# Nanobody recognition of an aminoglycoside phosphotransferase

Target, an aminoglycoside phosphotransferase from Streptosporangiaceae: MVAGWAAFEYMPGTEGPAGEWAALVAAGRAFHRALRHLPRPDLLDRRHHQWAVADRIAWGEPAPVGSADVGGLLERLQSIRCPVDAPSQLVHGDLTGNVLFHPGLPPAVIDFSPYWRPVGYADAIIVTDGLLYHDATPALIEEVLPGRDGPQMLIRAIIFRLMALAIHKGPGGTLPQDELAHFARVTHLAEQAAAHHAP

Starting nanobody: QVQLVESGGGLVQPGGSLRLSCAASGSLSRLNIIGWYRQAPGEQRESVASMKGFFRFKYADSVKGRFTISRDNAKNTVALQMNSLKPEDTAVYYCHAVVRTRVSRTDYWGQGTQVTVSS

Folding the sequences together gives this model.
Amino acid sequence: MVAGWAAFEYMPGTEGPAGEWAALVAAGRAFHRALRHLPRPDLLDRRHHQWAVADRIAWGEPAPVGSADVGGLLERLQSIRCPVDAPSQLVHGDLTGNVLFHPGLPPAVIDFSPYWRPVGYADAIIVTDGLLYHDATPALIEEVLPGRDGPQMLIRAIIFRLMALAIHKGPGGTLPQDELAHFARVTHLAEQAAAHHAP
Amino acid sequence: QVQLVESGGGLVQPGGSLRLSCAASGSLSRLNIIGWYRQAPGEQRESVASMKGFFRFKYADSVKGRFTISRDNAKNTVALQMNSLKPEDTAVYYCHAVVRTRVSRTDYWGQGTQVTVSS
Repeated sequence: MVAGWAAFEYMPGTEGPAGEWAALVAAGRAFHRALRHLPRPDLLDRRHHQWAVADRIAWGEPAPVGSADVGGLLERLQSIRCPVDAPSQLVHGDLTGNVLFHPGLPPAVIDFSPYWRPVGYADAIIVTDGLLYHDATPALIEEVLPGRDGPQMLIRAIIFRLMALAIHKGPGGTLPQDELAHFARVTHLAEQAAAHHAP
Repeated sequence: QVQLVESGGGLVQPGGSLRLSCAASGSLSRLNIIGWYRQAPGEQRESVASMKGFFRFKYADSVKGRFTISRDNAKNTVALQMNSLKPEDTAVYYCHAVVRTRVSRTDYWGQGTQVTVSS
């Protein structure tokens, strides 16, 4: 075994205590520290797939006409979205399920999904995935996303995940009712978090 | 050990639609990748569509705009909606999953379901 390795196995659907989330977030933050000085890749400007569009919507662009109905959730999230000053860098926007652990080895980050955004946004995407699909508790929000900008990163991560699905479904489509219910619950948590940190 | 069971294949006329379903043993969220391959007689097996987690989707160029991969969380299944079917879509369709650890990769395959697009 290599000395200093953190032993952790990520197991979606067996959502454990905060410690499993803490190791995932820590691995992502270490990965992002290694990237912090890289310049913005030009290829990001040329991407037009649903995830690139969803990221841009999360950060202020209008939703395209060709996205599925999301039951007013986008408008709710946009109504509480406020500017943030956090610096952007190259980040991995899809870390959940893409960090591999093995006893005695450092974590491996795979299938890099690049964006030019604050690290807190990448952290918030992990929190959003945990809340949506992996039985994470709301306590994870304050643990991972503290301070005034935390809820704002969470709002953007929810928009990102919601709109990627809506664009994938396409015009005339609707998200399944259970999916909308998951997003409605997480939207409510983000509204509560934003209100808690309001001036 | 992952087991994959396909359903929904059949015979359809050109321009028609079919919906394939793949049930996995255990939670779909434990799989790194799950998706669909197809193999026509005398051809090599080719990737059709795949997803990773809940949010990442890939399609073969030949099916983009016509096929949609999705998951049904209530039924723990992955589906392939196939619209505007063409005779060249005729193949056995296989559900495929990848479980990856830091040191290993394991591929799992279903038994296959026949799709035939014919007049």

The site combines a helical face, bearing target Trp51, Tyr133, Arg161, Leu165 and His168, with loops running from Asp94 to Asp111. The nanobody's CDR2 spans both regions, while CDR3 lies along the loops. Numbering is sequential along each chain and follows no antibody scheme.

All structures and binding outcomes here are computed, not measured. Each candidate is made from, and compared with, the parent sequence, meaning the best design so far.

## CDR2 and the CDR3 loop

Predicted binding after F55E/V103N is far worse than that of the parent sequence. Binder Phe55 packs against target Tyr133, Arg161, Leu165 and Phe183, and binder Val103 against target His102. The candidate has no reliable pose, but burying a carboxylate in the largely nonpolar pocket around position 55 is plausibly costly.

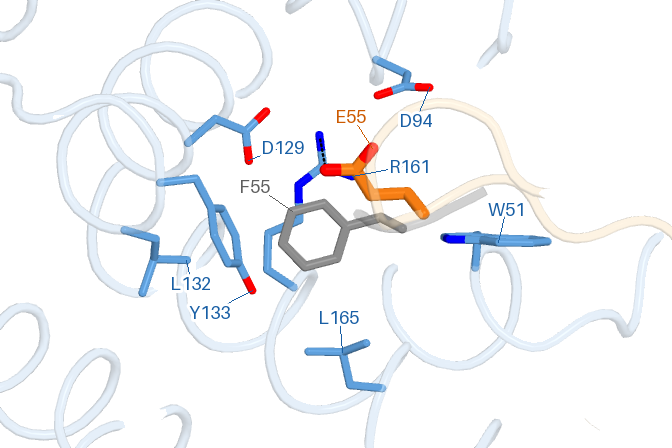
F55E near target Trp51, Tyr133, Arg161 and Leu165, with the old side chain gray, the new one orange and target residues blue. The close-ups each come from a single predicted structure, whose polar contacts are dashed; the text counts only contacts that most of the models share.

The R56L/V103P variant is likely to bind far less avidly. Binder Arg56 forms a salt bridge with target Asp94 and a hydrogen bond to the Asp111 backbone. Leucine's side chain can make neither, and proline constrains CDR3. With no dependable pose, the two effects cannot be separated.

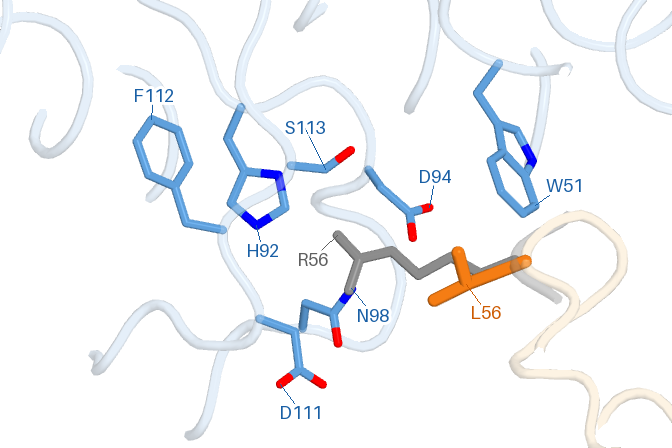
R56L near target Trp51, Asp94 and Asp111.

If R56T/Y59R is made, the nanobody is expected to bind much worse. The candidate gives up the same arginine, along with binder Tyr59, which hydrogen-bonds to target His168. Its placement is also uncertain, and either loss may contribute.

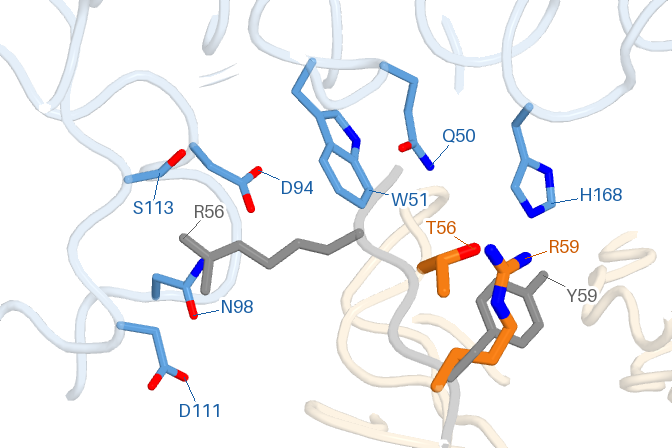
R56T/Y59R laid onto the parent's pose, near target Asp94, Asp111 and His168.

Applied to the parent sequence, F54Y/R102Y favors predicted binding. Binder position 54 stays against target Tyr133. Binder Tyr102 keeps the arginine's packing on target Leu100, Phe101, His102, Leu105 and Ala108, and its hydrogen bond to the Pro106 backbone, although binder Val103 leaves target His102. An aromatic ring may suit this mostly nonpolar patch, but the contacts alone do not explain the gain. Both substitutions are carried forward.

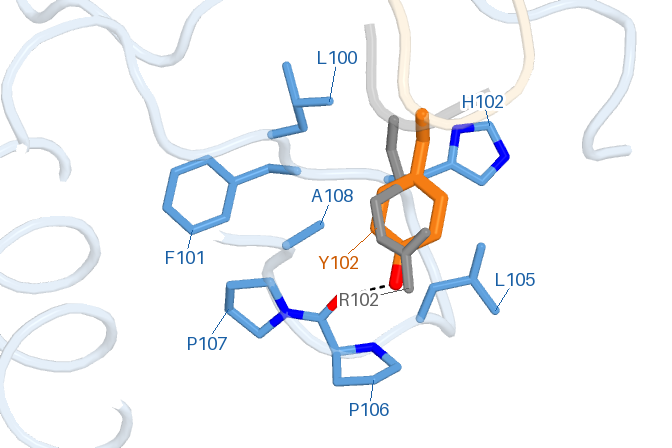
R102Y near target Leu100, His102, Leu105 and Ala108.

## CDR1 and the helical face

The R30S/V103L variant's predicted affinity increases. Binder Arg30 has no stable contact, and the serine only grazes target His134. Leu103, longer than valine, reaches target His102. The pose shifts, bringing binder Leu31 against target Gly97 and His134, and binder Phe55 back against Phe183. This added packing may explain the gain, and the candidate becomes the parent sequence.

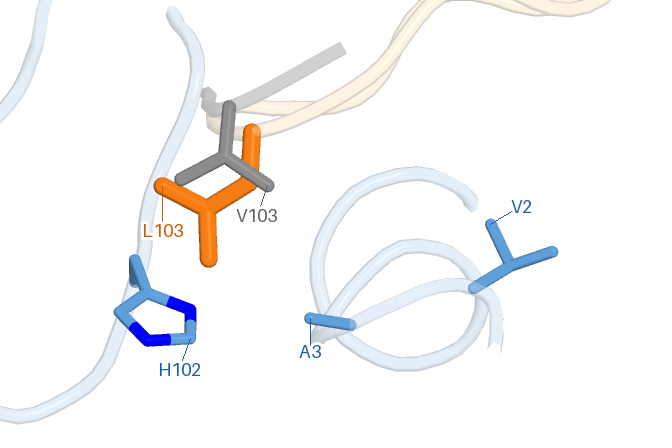
V103L near target Val2, Ala3 and His102.

The Y54F/F55Q/R56D/S104G variant is predicted to associate with the target more readily. Binder Phe54 packs on target His134 as well as Tyr133. Gln55 gives up the phenylalanine's Phe183 contact and backbone hydrogen bond to Trp51, but still packs on Arg161 and Leu165 and hydrogen-bonds to Tyr133 and the Arg161 backbone. A neutral amide thus seems able to satisfy the pocket's polar groups. Asp56 rests on target Trp51, so the salt bridge to Asp94 is dispensable in this combination. Position 104 makes no lasting contact before or after.

The nanobody also moves. Its Asn32 and Arg100 gain hydrogen bonds to the target Gly97 backbone, while its Leu31 leaves Gly97 and His134 and its Phe57 leaves Trp51. No substitution can be credited alone, and all four are retained.

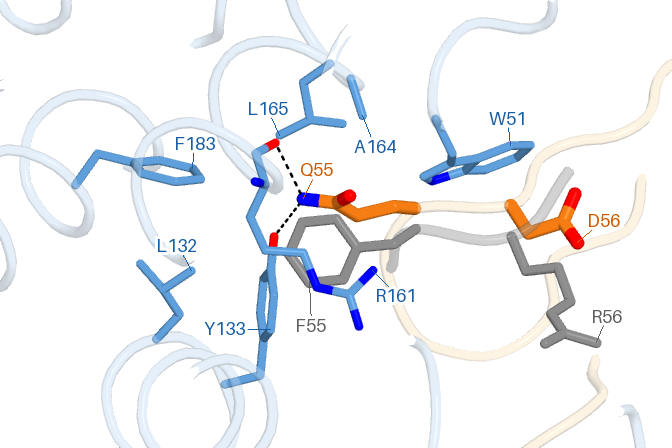
F55Q/R56D near target Trp51, Tyr133, Arg161 and Leu165.

Modelled binding after S30A/Q55I/T101L/T106W is far worse, with no convincing pose. Isoleucine cannot supply the side-chain hydrogen bonds of binder Gln55, which is one possible cause. The candidate also enlarges binder Thr101, which lies against target Trp5, and alters Ser30 and Thr106, which contribute little or no contact.

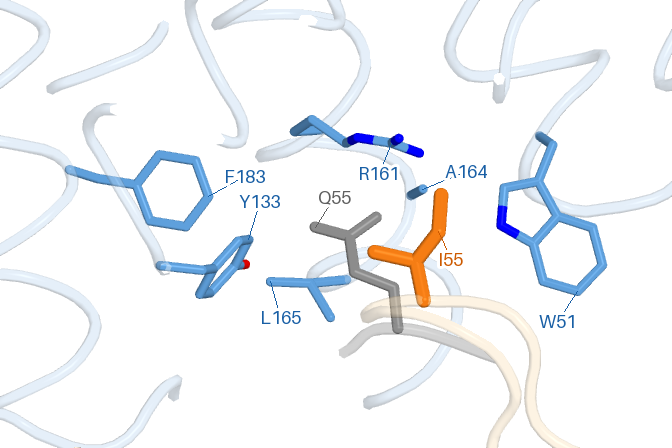
Q55I near target Tyr133, Arg161 and Leu165.

## CDR3 and the patch around target Leu105

The S30A/T101G/Y102M/G104R variant is likely to bind much less avidly. It removes the binder's Thr101 side chain from target Trp5 and its Tyr102 ring from target His102, Leu105 and Ala108. Moving a glycine from position 104 to 101 may also reshape the loop, though no trustworthy pose is available to show this.

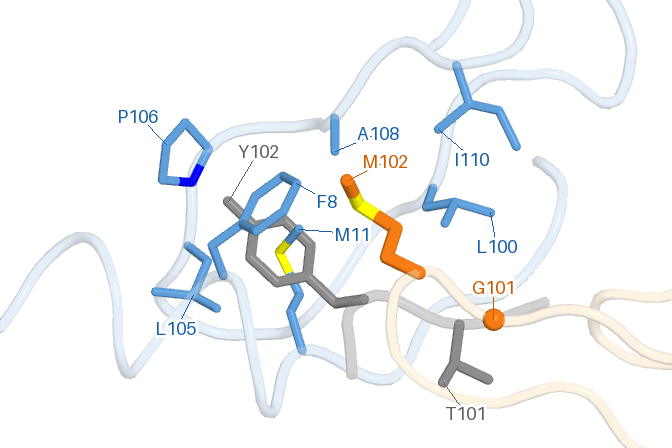
Y102M/T101G near target Leu100, Leu105 and Ala108.

With Y102I/R105V, the nanobody is expected to bind far worse. Binder Ile102 keeps target Leu105 and Ala108 but exchanges His102 for Trp5 and Leu100. Binder position 105 has no steady partner in either form. Elsewhere, binder Asn32 and Arg100 both lose their hydrogen bonds to target Gly97, which suggests that nonpolar packing does not make up for a disturbed polar anchor.

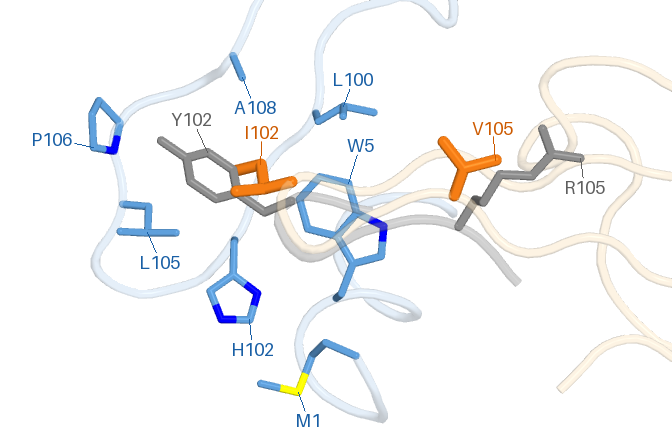
Y102I/R105V near target Trp5, Leu100, Leu105 and Ala108.

Applied to the parent sequence, R100G/G104Q strongly disfavors predicted binding. Binder Arg100 hydrogen-bonds to target Asn98 and the Gly97 backbone, packs on Ile110 and forms a salt bridge with Asp111, whereas binder Gly104 has no regular contact. The model cannot place this candidate with confidence, and losing so versatile a side chain is the likelier cause.

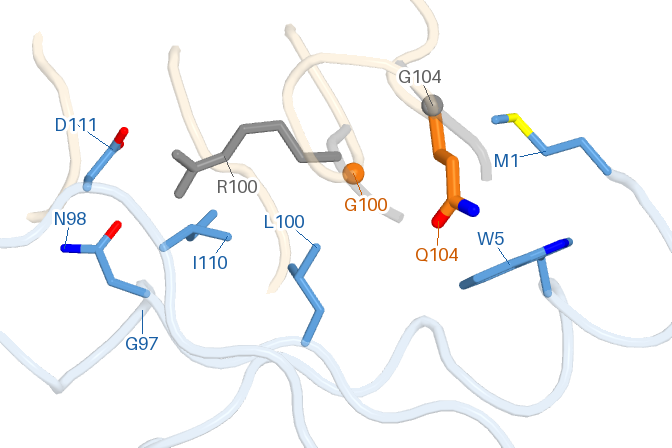
R100G/G104Q laid onto the parent's pose, near target Gly97, Asn98, Ile110 and Asp111.

The S30K/N32S/Q55F/Y102I variant's computed affinity falls sharply. Binder Phe55 recovers its backbone hydrogen bond to target Trp51 and packs in the pocket, but lacks glutamine's hydrogen bonds. Binder Lys30 and Ser32 merely brush target Glu15 and Met11, the Asn32 bond to Gly97 is gone, and Ile102 touches only target His102. In the shifted pose, binder Phe57 and Tyr59 gain packing on Leu165 and His168, while Phe54 leaves His134. Since earlier parents accommodate Phe55, the other substitutions may account for much of the loss.

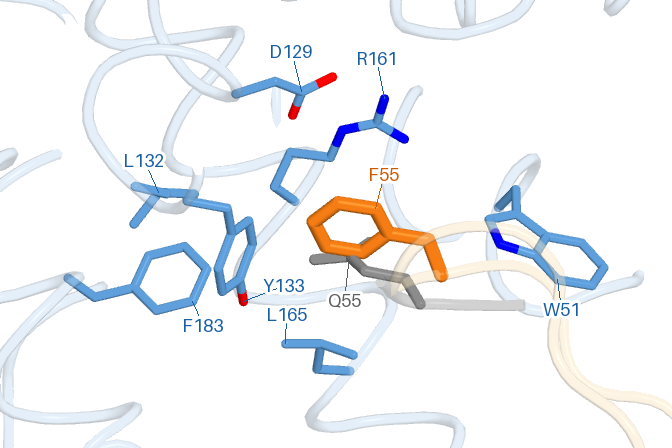
Q55F near target Trp51, Tyr133, Arg161 and Leu165.

The F54Y/Y102K variant is predicted to associate far less readily and has no well-defined pose. Binder Phe54 lies on target Tyr133 and His134, and earlier parents tolerate tyrosine there, so suspicion falls on position 102. Lysine lacks the flat surface that tyrosine, or the starting arginine, can offer to target His102, Leu105 and Ala108.

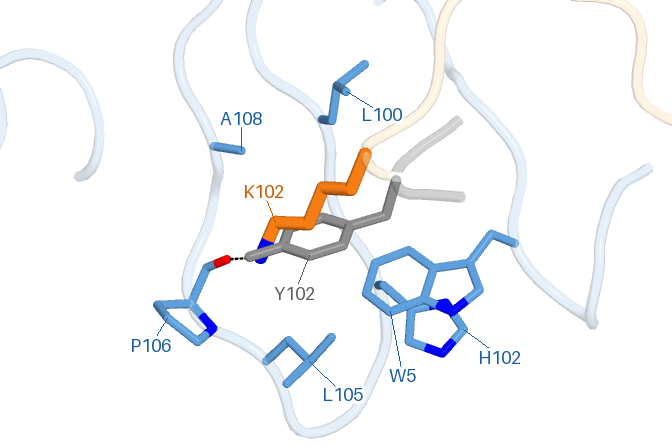
Y102K near target His102, Leu105 and Ala108.

## Around target Gly97 and Asp111

Predicted binding after N32D/R100K is worse than that of the parent sequence. Binder Asp32 loses the hydrogen bond to target Gly97 and sits near the like-charged Asp111. Binder Lys100 keeps the Gly97, Asn98 and Ile110 contacts but not the salt bridge. As the pose shifts, binder Arg105 pairs with Asp111 and Ser29 meets target Glu15, apparently without fully compensating.

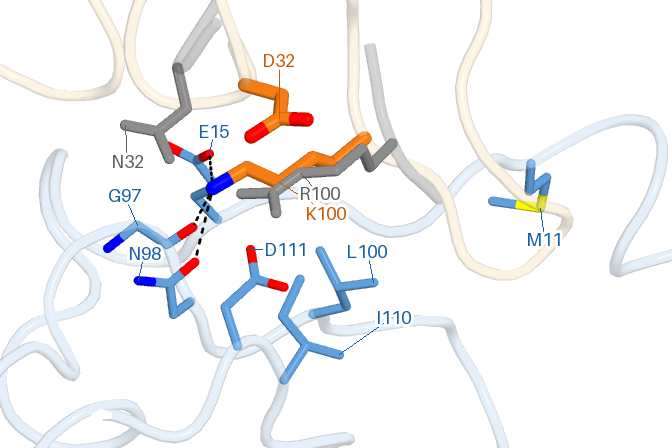
R100K/N32D near target Gly97, Asn98 and Asp111.

The R100K/G104D variant is likely to bind far less avidly. Here binder Lys100 keeps only the salt bridge to target Asp111, and Asp104 finds no partner. The pose shifts, and binder Asn32 and Phe54 leave target Gly97 and His134. In both lysine candidates, the single amine appears to do only part of the work of arginine's broad guanidinium group.

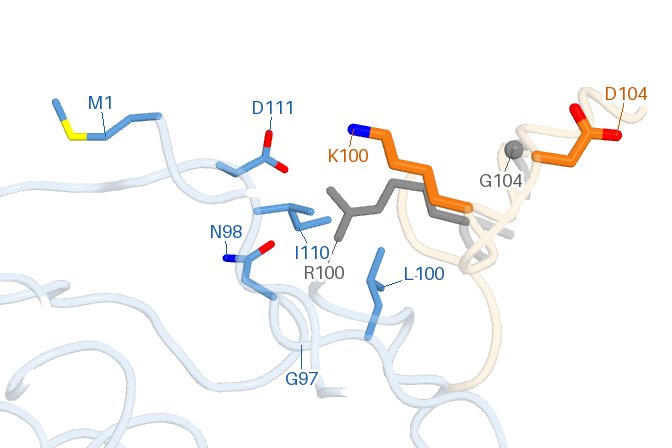
R100K/G104D near target Asn98, Ile110 and Asp111.

If N32S/L103V is made, the nanobody is expected to bind worse. Both side chains become shorter and the pose moves. Binder Ser32 no longer reaches target Gly97, and Val103 misses target Trp5, where Leu103 packs in the current parent. Reach plausibly matters at both positions.

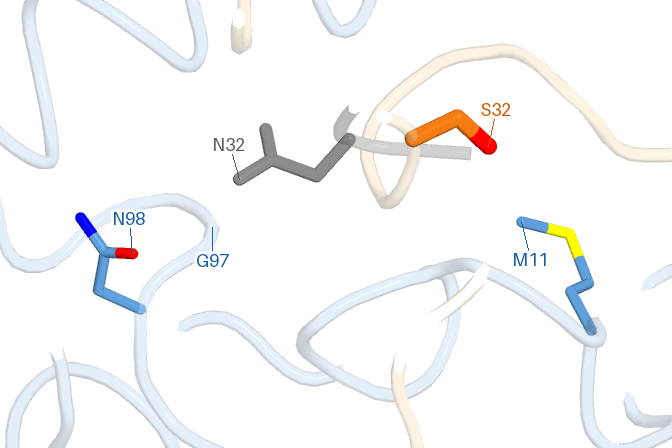
N32S near target Met11, Gly97 and Asn98.

Applied to the parent sequence, L31N/Y102I heavily disfavors modelled binding. Binder Leu31 only skims target Met11, whereas Asn31 packs on Gly97, which binder Asn32 now leaves. Binder Ile102 keeps target His102 but trades Leu105 and Ala108 for Phe8, and binder Phe54 loses His134 in the altered pose. Every Ile102 candidate loses the Asn32 bond, though each carries other substitutions too.

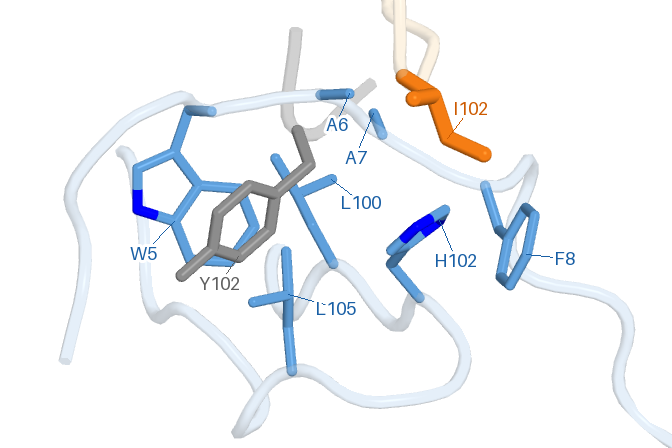
Y102I near target Phe8, His102 and Leu105.

## What the target asks of a binder

The best design carries R30S/F55Q/R56D/R102Y/V103L/S104G. It is predicted to bind far better than the starting nanobody, with moderate confidence in the modelled interface.

Final sequence: QVQLVESGGGLVQPGGSLRLSCAASGSLSSLNIIGWYRQAPGEQRESVASMKGFQDFKYADSVKGRFTISRDNAKNTVALQMNSLKPEDTAVYYCHAVVRTYLGRTDYWGQGTQVTVSS

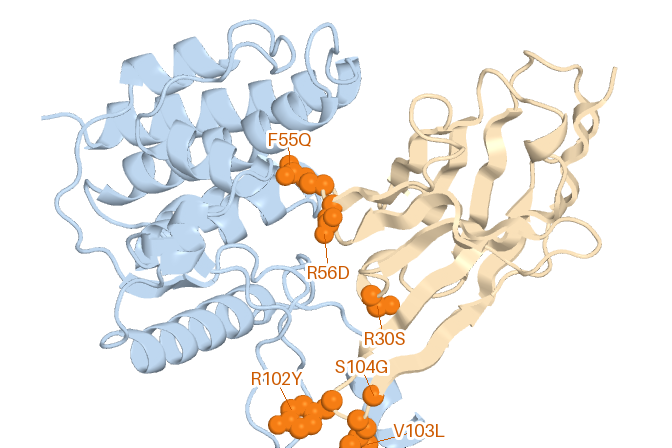
The final complex, with the target pale blue, the nanobody pale orange and side chains that differ from the start as orange spheres.

The predictions favor a polar anchor on the target's loops. Binder Arg100 links Gly97, Asn98 and Asp111, Asn32 adds a hydrogen bond to the Gly97 backbone, and Lys52 forms a second salt bridge with Asp111. Beside this anchor, they favor a flat aromatic side chain at binder position 102, over target His102, Leu105 and Ala108, with binder Thr101 and Leu103 against Trp5.

On the helical face, they favor binder rings at position 54, against Tyr133, and at 57, against His168. Position 55 needs to pack on target Arg161 and Leu165, and the best design does so with a hydrogen-bonding glutamine, accompanied by Asp56 against target Trp51.

The predictions argue against shortening binder Arg100, placing serine or an acid at 32, using glutamate or isoleucine at 55, and replacing Tyr102 with isoleucine, methionine or lysine. Because every candidate combines substitutions, each of these preferences remains an inference.